Nanobody variants against a bacterial STAS/SEC14 domain-containing protein

This site on a bacterial STAS/SEC14 domain-containing protein poses a problem of mixed chemistry. Its largely helical surface sets methionines, leucines and isoleucines among acidic and basic side chains, so a binder has to cover nonpolar patches without burying charges unpaired. All structures and binding effects described here are computed rather than measured.

Target sequence: MTTVRVETEISFDKLLKAVEQLSQNDLEQLMNQVLALQARHKAPSLPKDESDLMLKISQGLPSETRKRLGKLVARRQEEKLTPEEHQELLRLTDLLEKSDAERMKHISELARIRGVSIEVLMEELGISQCAHA

Starting nanobody (VHH): QVQLQESGGGLVQPGGSLRLSCAASGRTDGISTMSWFRQAPGKEREFVAVAFRRSGRTFYADSVQGRFTVSRDDAKNTVYLQMNSLKPEDTAVYYCAIFSRSLFGFWFTYWGQGTQVTVSS

Folding the sequences together gives this model.
Amino acid sequence: MTTVRVETEISFDKLLKAVEQLSQNDLEQLMNQVLALQARHKAPSLPKDESDLMLKISQGLPSETRKRLGKLVARRQEEKLTPEEHQELLRLTDLLEKSDAERMKHISELARIRGVSIEVLMEELGISQCAHA
Amino acid sequence: QVQLQESGGGLVQPGGSLRLSCAASGRTDGISTMSWFRQAPGKEREFVAVAFRRSGRTFYADSVQGRFTVSRDDAKNTVYLQMNSLKPEDTAVYYCAIFSRSLFGFWFTYWGQGTQVTVSS
């Protein structure tokens, strides 16, 4: 196997233009990775229980699982699901819902530890959808 | 614009039961979850339970697992919390909440006014 490393400088403006071209699924994946990166950068400077909660909140379903779920949802919309794919969709939906419930629990616990409301915590973590002008 | 109204709170002895209700009104299309949180005196709100609209799945905080049951009546846009084997530490204001699934997880949009549950001997 032969690999060649090529270094290229890219401006922030070019990076933003590239991000604008991402599919919805790729954009969701990018944002999850950014959130996880921020959590890892902050975790060493936090008390252990806060850092553990931060990492758990930033994690989600594995990227392969999320991509597979997206494909099955698209195939369902096209009415192309096989019976086996329908059962897989049900299983992956259960995993997503469990992941969401665990995130709710972790967010509420971190808010209690920090003594802030859940809304304030979500803004601090960058996971609210409120846009600031 | 969603409005949430809780009811069914009250005073009950340890070991007793209560059933809370939360009715959603206003613009309810697109609601995927209805949840319960609680706030004990001097503490911030904590997660209690959630019901997912489409799958019917439910999830509970560890402290209430096996004692509390969340259920829904979709025709009335109402979620219920059946609380059994109540303990003094369950004393709190119980809030209904609705959130939508966002790119990063969930977004809390609407809270009810809360209903008081007091468990004392």
């Amino acid at each position: 196997m032969t690999t060649v490393r090529v270094e290229t400088e890219i401006s922030f403006d070019k990076l933003l233009k590239a991000v604008e071209q991402l599919s919805q699924n790729d954009l969701e994946q990018l944002m999850n990775q950014v959130l996880a990166l921020q959590a890892r950068h902050k975790a060493p400077s936090l008390p252990k229980d806060e850092s553990d909660l931060m990492l758990k909140i930033s994690q989600g379903l594995p990227s392969e699982t999320r991509k597979r779920l997206g494909k099955l949802v698209a195939r369902r919309q096209e009415e192309k699901l096989t019976p086996e794919e329908h059962q897989e969709l049900l299983r992956l939906t259960d995993l997503l819902e469990k992941s969401d419930a665990e995130r709710m629990k972790h967010i509420s616990e971190l808010a209690r530890i920090r003594g802030v409301s859940i809304e304030v915590l979500m803004e601090e973590l960058g996971i609210s959808q409120c846009a600031h002008a | 614009q969603v409005q949430l109204q809780e009811s069914g709170g009250g005073l009950v002895q340890p070991g007793g039961s209560l059933r809370l209700s939360c009715a959603a009104s206003g613009r309810t299309d697109g609601i995927s979850t209805m949840s319960w949180f609680r706030q004990a005196p001097g503490k911030e709100r904590e997660f209690v339970a959630v019901a997912f609209r489409r799958s019917g799945r439910t999830f509970y905080a560890d402290s209430v697992q096996g004692r509390f049951t969340v259920s829904r009546d979709d025709a009335k846009n109402t979620v219920y919390l059946q609380m059994n084997s109540l303990k003094p530490e369950d004393t709190a204001v119980y809030y209904c909440a609705i959130f939508s699934r966002s790119l990063f997880g969930f977004w809390f949009t609407y809270w009810g006014q809360g209903t008081q549950v007091t468990v004392s001997s």

Numbering is sequential along each chain and follows no antibody scheme. In the starting model, binder Phe47 (framework), Val50 (CDR2) and Phe99 (CDR3) gather around target Met104, while binder Arg57, Asp62 and Arg101 form salt bridges with target Asp94, Lys105 and Asp100, respectively. This design is the first lead, and every change is made on the binder.

1. In terms of binding, Arg57Leu with Leu103Ile and Phe104Leu is a predicted step backward from the current lead. In the lead, binder Arg57 pairs with target Asp94, while CDR3 residues Leu103 and Phe104 only graze target Glu28 and Asn32. The variant cannot be placed reliably. Losing the salt bridge is a plausible cost, but the changes cannot be separated.

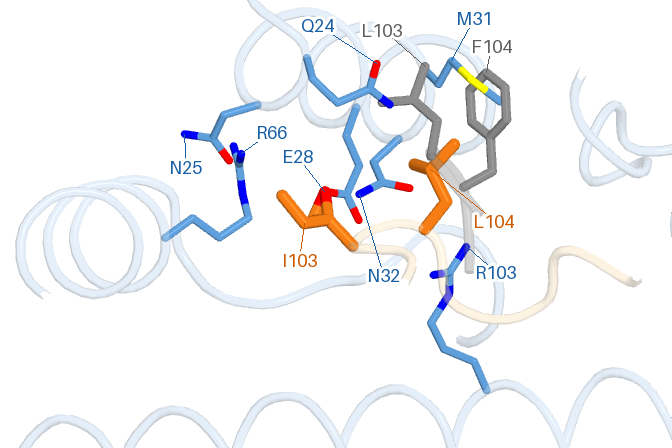
Phe104Leu and Leu103Ile near target Glu28, Met31 and Asn32, with old side chains gray, new ones orange and target residues blue. Here and below, any dashes link polar atoms that lie close in one sampled model; only those that persist from model to model count as bonds in the text.

2. Effect of Phe106His on predicted target engagement: comparable to the current lead. The CDR3 phenylalanine only brushes target Ile127. Histidine hydrogen-bonds to the backbone of target Gly126 and lies against Ile127, Ser128 and Gln129, while binder Arg54 gains contact with target Thr93. The added contacts bring no clear benefit, and the change is not kept.

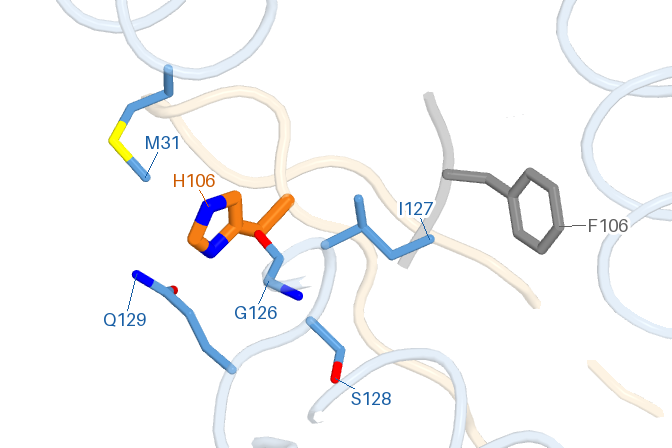
Phe106His beside target Gly126 to Gln129, with the old binder laid onto the new pose.

3. Changes: Arg101Leu, Phe106Ile and Trp107Asn. Expected effect on the binder's hold on the target: looser. These CDR3 changes remove the salt bridge to target Asp100, along with rings in light contact with target Met122 and Ile127 to Gln129. No dependable pose emerges. Any relief from removing a positive charge near target Arg66 seems to be outweighed.

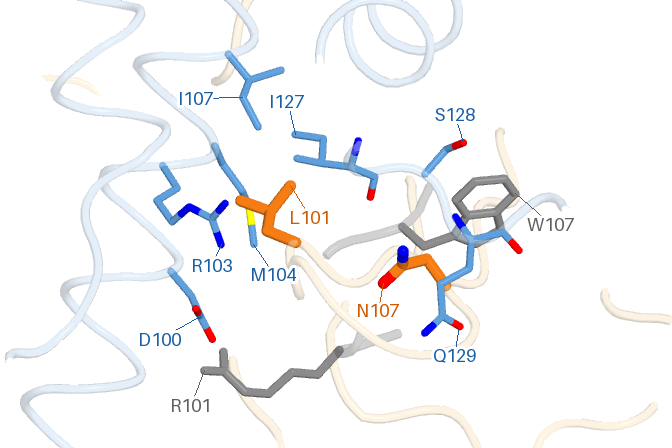
Trp107Asn and Arg101Leu laid onto the earlier pose, near target Asp100, Arg103 and Gln129.

4. For binding, Arg57Glu with Phe104Leu is a computed setback from the current lead. Glutamate would face target Asp94 with a like charge where arginine forms a salt bridge, and leucine replaces a ring that skims target Asn32. Repulsion is a reasonable inference, although the variant's placement is uncertain.

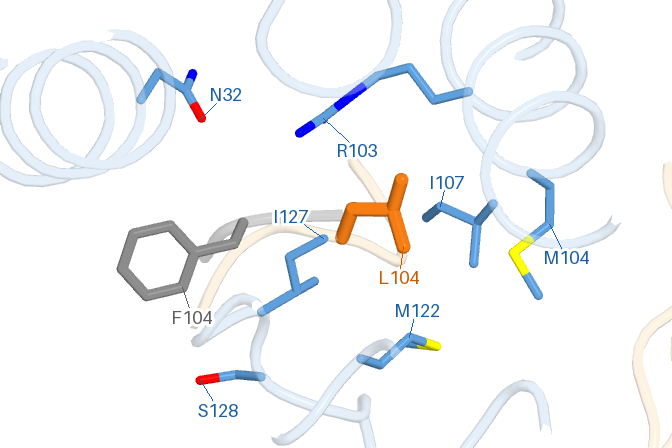
Phe104Leu with target Asn32, Arg103, Met104 and Ile127.

5. Effect of Phe106Tyr on modelled engagement: reduced relative to the current lead. The change adds only a hydroxyl to a ring at the edge of target Ile127, yet leaves no convincing pose. Histidine is tolerated here, so polarity alone is an unlikely cause, and the contacts offer no explanation.

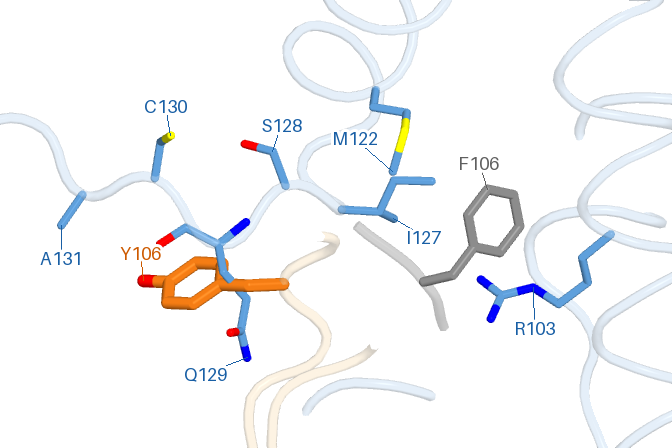
Phe106Tyr laid onto the earlier pose, beside target Ile127, Ser128 and Gln129.

6. Change: Val50Met. Predicted effect on the binder's grip: looser. This CDR2 valine rests against target Met104, which also contacts binder Phe47 and Phe99. Methionine is still nonpolar but is longer and may crowd that cluster, though the model settles on no clear arrangement.

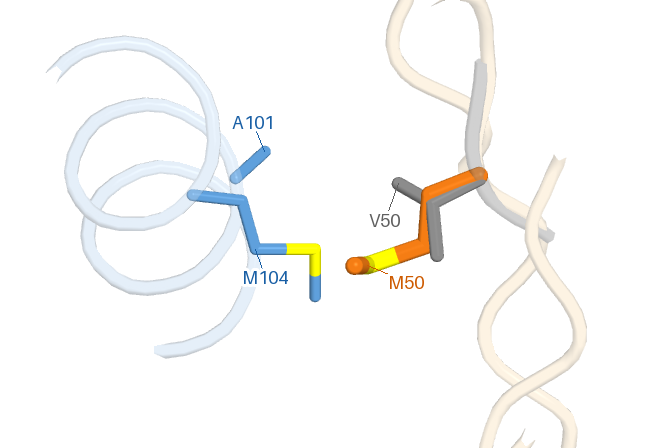
Val50Met laid onto the earlier pose, facing target Ala101 and Met104.

7. In binding terms, Phe99Arg with Phe104Tyr is expected to fall behind the current lead. Arginine puts a charge where binder Phe99 covers target Met104, and tyrosine adds a hydroxyl to the ring near target Asn32. Lost nonpolar packing may be responsible, but the pose is unresolved and neither change is tested alone.

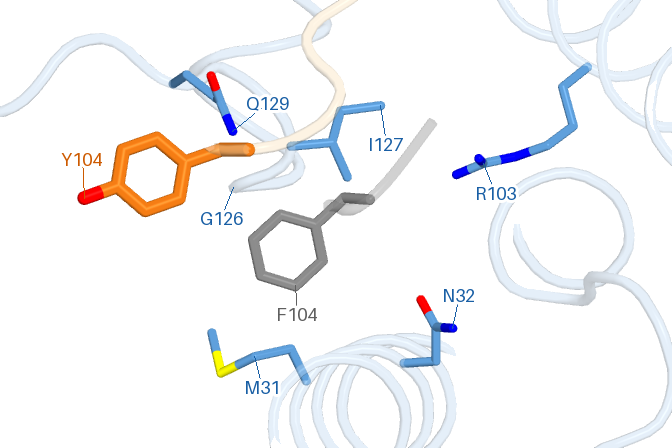
Phe104Tyr laid onto the earlier pose, near target Met31, Asn32 and Arg103.

8. Effect of Phe59His with Gly105Glu on computed engagement: lower than for the current lead. In CDR2, Phe59 lies across target Glu97, Lys98 and Ala101, while Gly105 in CDR3 just reaches target Arg103. The variant has no trustworthy pose. A smaller, more polar ring could pack less well, or replacing glycine could restrict the loop.

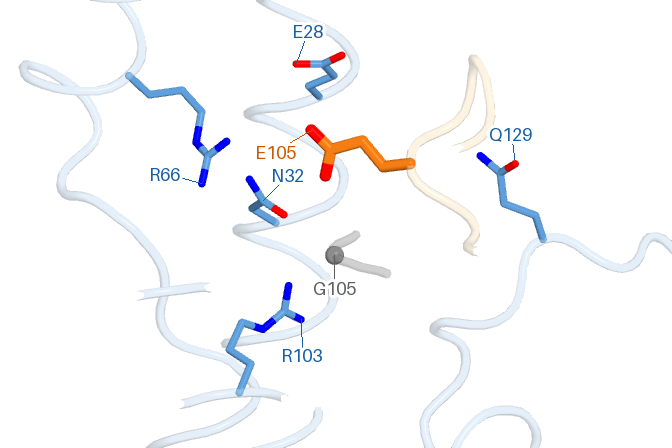
Gly105Glu laid onto the earlier pose, near target Glu28, Arg66 and Arg103.

9. Change: Ser102Gly. Predicted effect on the binder's hold: tighter. Neither residue makes steady contact with the target from this CDR3 position, but binder Phe104 now settles against target Leu27, and binder Phe106 against target Ile127. Glycine probably permits a backbone shape that brings these rings into place. This variant becomes the current lead.

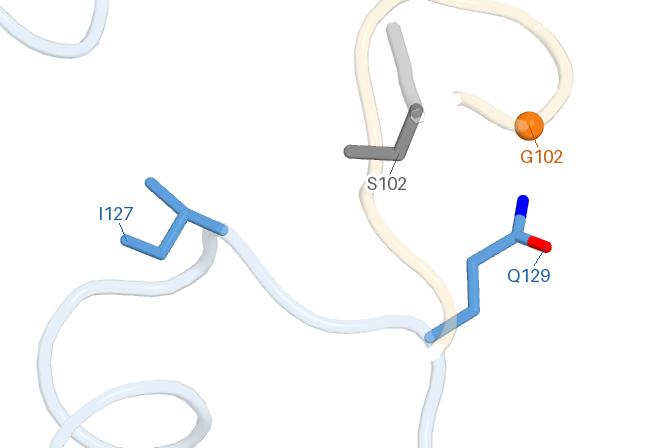
Ser102Gly with target Ile127 and Gln129.

10. In terms of binding, Trp107Asp is predicted to be a large step backward from the current lead. In this lead, the CDR3 tryptophan contacts target Asp100, Arg103 and Met122, and its backbone hydrogen-bonds to those of target Ile127 and Gln129. A short, charged aspartate presumably cannot replace that broad surface, and the variant finds no reliable placement.

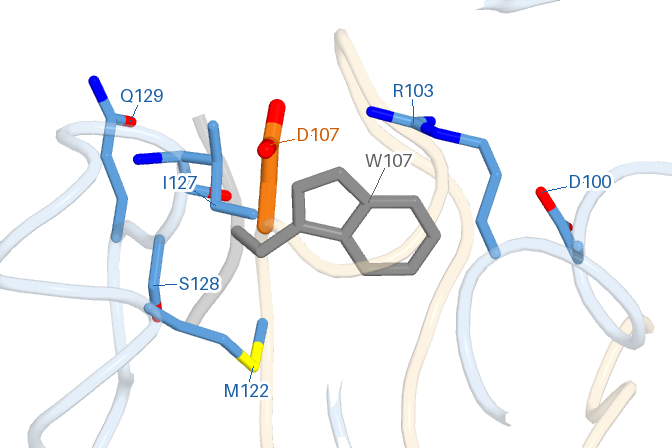
Trp107Asp among target Asp100, Arg103, Met122 and Gln129.

11. Effect of Arg57Val with Phe104Val on expected engagement: greatly reduced relative to the current lead. Valine cannot form the salt bridge to target Asp94, and it has less reach than the ring now resting on target Leu27. Either loss could matter, and the new pose is too uncertain to tell.

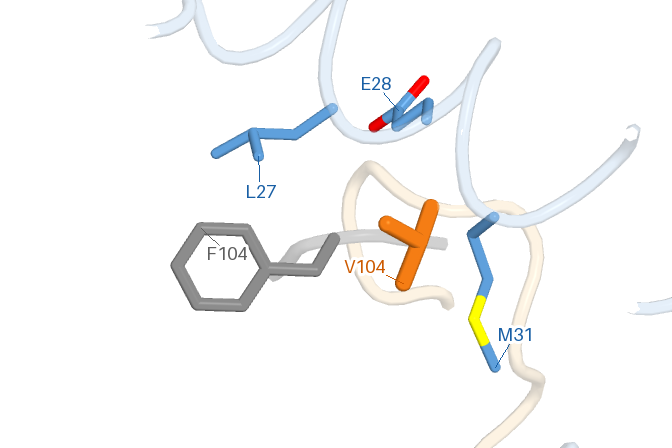
Phe104Val laid onto the earlier pose, beside target Leu27, Glu28 and Met31.

12. Change: Ser55Thr. Modelled effect on the binder's hold: neither tighter nor looser. Threonine preserves the hydrogen bond from CDR2 to target Glu97 and, with its extra methyl group, also packs against that residue. The substitution is tolerated, but the lead stays unchanged.

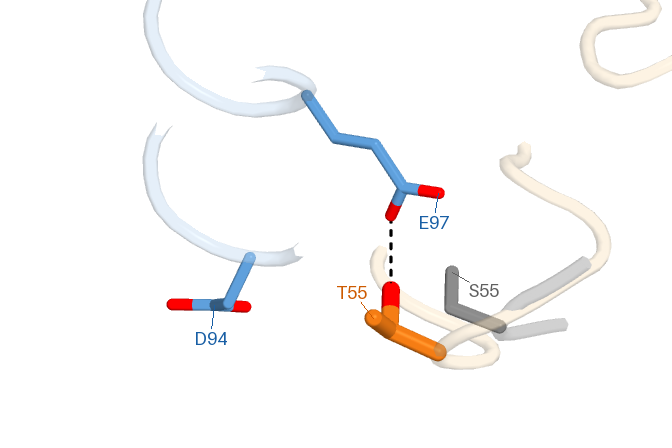
Ser55Thr next to target Asp94 and Glu97.

13. For binding, Ser32Tyr with Phe108Leu is a predicted improvement over the current lead. In CDR1, serine has no steady contact, whereas tyrosine is long enough to lie against target Asp100 and hydrogen-bond to it. Binder position 108, in CDR3, trades target Gln129 for Glu119. Binder Phe106 also leaves target Met31, Ile127 and Gln129 for Asp100, Arg103 and Met104. The new hydrogen bond and the rearranged loop may both contribute, and both changes enter the lead.

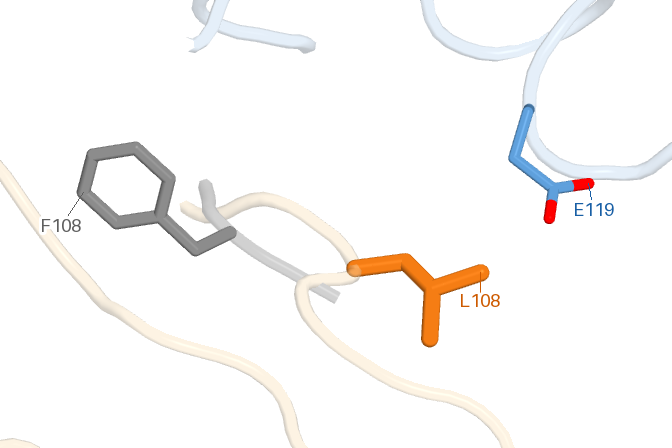
Phe108Leu beside target Glu119, with the old binder laid onto the new pose.

14. Effect of Phe52Val, Phe99Ala and Phe106Glu on computed engagement: far below the current lead. Binder Phe52, in CDR2, covers target Glu97, Asp100 and Ala101. The two CDR3 rings share target Met104 and between them reach Asp100, Arg103 and Met122. No credible pose remains, plausibly because so much aromatic surface is removed and an acid is introduced near target Asp100.

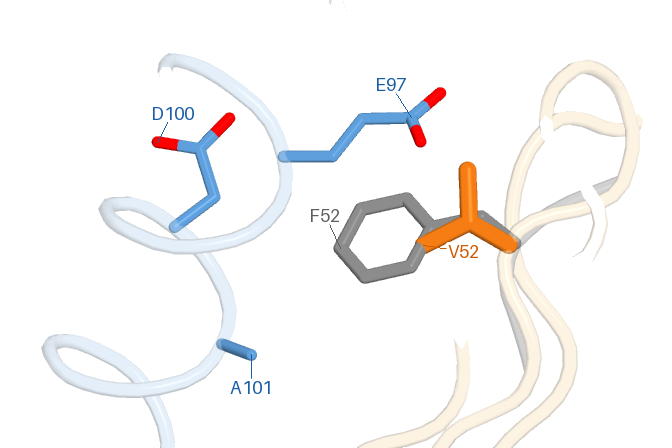
Phe52Val laid onto the earlier pose, over target Glu97, Asp100 and Ala101.

15. Change: Arg57Lys. Expected effect on the binder's grip: about the same. Lysine still contacts target Asp94, but the salt bridge is absent. That bridge therefore seems dispensable, and a long, positive side chain may suffice, which would also fit the losses in variants carrying leucine, glutamate or valine here. The lead keeps arginine.

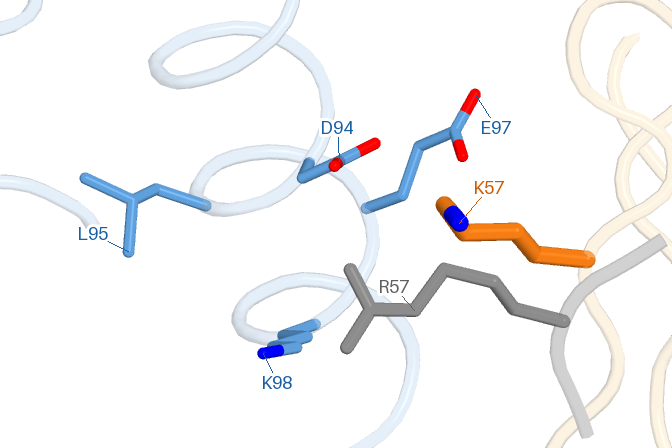
Arg57Lys near target Asp94, Glu97 and Lys98.

16. In binding terms, Tyr32Ala with Arg101Phe is a major predicted setback from the current lead. Alanine gives up the hydrogen bond and packing at target Asp100. Phenylalanine rests on target Asp100 and Arg103 but cannot reproduce arginine's salt bridges to Glu28 and Asp100. Contacts with target Gln24, Leu27 and Ala101 also disappear. Depriving the target's acids of their polar partners is a likely cause.

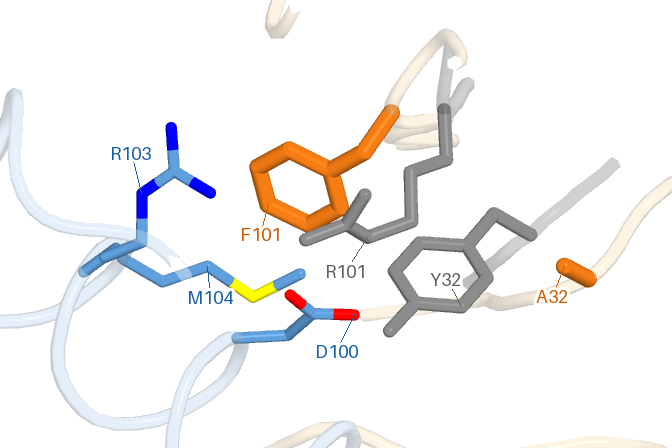
Arg101Phe and Tyr32Ala near target Asp100, Arg103 and Met104, with the old binder laid onto the new pose.

17. Effect of Phe99Asn with Arg101Asp on modelled engagement: sharply reduced relative to the current lead. The pose shifts, and binder position 99 leaves target Met104 and Met122 to graze Gln129. Aspartate loses arginine's salt bridges and brings a like charge near target Glu28. New backbone hydrogen bonds with target Arg66 and Gln129 apparently cannot compensate, and other binder residues lose packing on target Gln24, Asp100 and Met104.

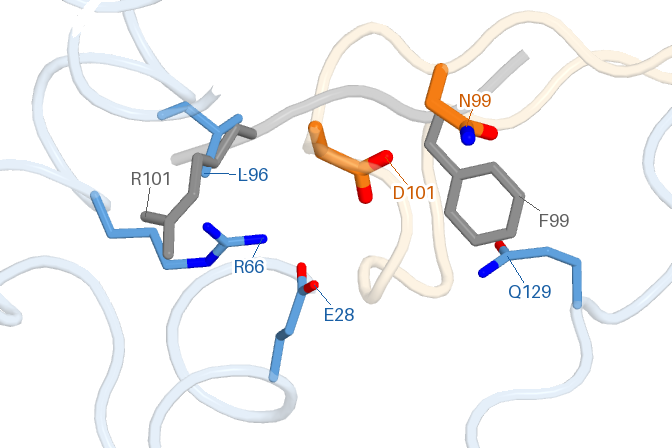
Arg101Asp and Phe99Asn near target Glu28, Arg66 and Gln129, with the old binder laid onto the new pose.

18. Changes: Ser55Thr, Trp107Asp and Thr109Val. Predicted effect on the binder's hold: tighter. Binder Thr55 again hydrogen-bonds to and packs against target Glu97, binder Asp107 touches target Gln129, and CDR3 position 109 has no steady contact before or after. Binder Phe104 moves from target Leu27 to Leu35 and Ile127 and gains a backbone hydrogen bond with target Arg103, while contacts with target Gln24 and Leu96 lapse. The tryptophan being replaced now touches only target Ser128 and Gln129, which may explain why its removal is affordable here and costly in variant 10. No single change can be credited, and all three are carried forward.

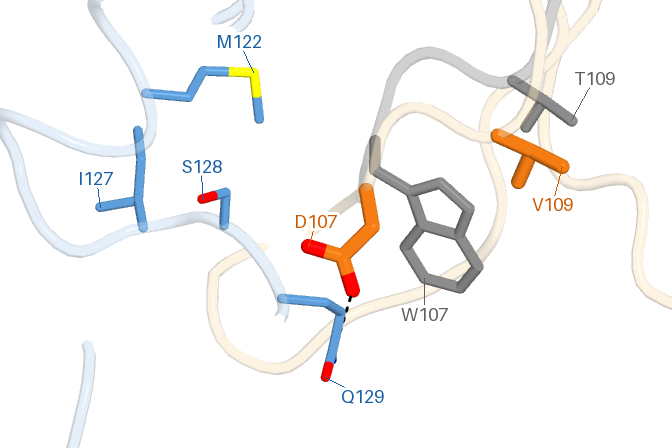
Trp107Asp and Thr109Val with target Met122, Ile127, Ser128 and Gln129.

The best design overall is variant 18, which carries Ser32Tyr, Ser55Thr, Ser102Gly, Trp107Asp, Phe108Leu and Thr109Val. It is predicted to bind far better than the starting nanobody, with moderate confidence in the modelled interface.

Final sequence: QVQLQESGGGLVQPGGSLRLSCAASGRTDGIYTMSWFRQAPGKEREFVAVAFRRTGRTFYADSVQGRFTVSRDDAKNTVYLQMNSLKPEDTAVYYCAIFSRGLFGFDLVYWGQGTQVTVSS

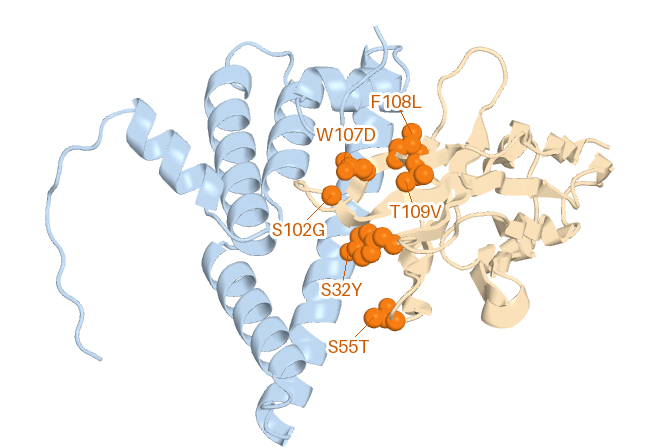
The whole final complex, with the target pale blue, the binder pale orange and side chains that differ from the start as orange spheres.

The predictions favor a nonpolar core around target Met104, built from aromatic rings at binder positions 37, 47, 99 and 106 and a compact valine at 50. Binder Phe52 and Phe59 extend the packing along the helix near target Glu97 and Ala101, and binder Trp111 and Leu108 cover the patch at target Ile118 and Glu119. Around this core, they favor partners for the target's charges: tyrosine at binder position 32 for target Asp100, a small hydroxyl side chain at 55 for Glu97, arginine or lysine at 57 for Asp94, and arginine at 101 for Glu28. Framework residues Glu46 and Asp62 pair with target Arg112 and Lys105, although no variant tests them.

In CDR3, the models prefer glycine at 102, apparently to help neighboring nonpolar side chains reach the target. Position 107 depends on context and seems to accept aspartate only once tryptophan has little packing to lose. The predictions argue against methionine at binder position 50 and tyrosine at 106, at least in the starting design. On the less direct evidence of combined changes, they also argue against shrinking or charging the core rings and against placing acids opposite the target's own.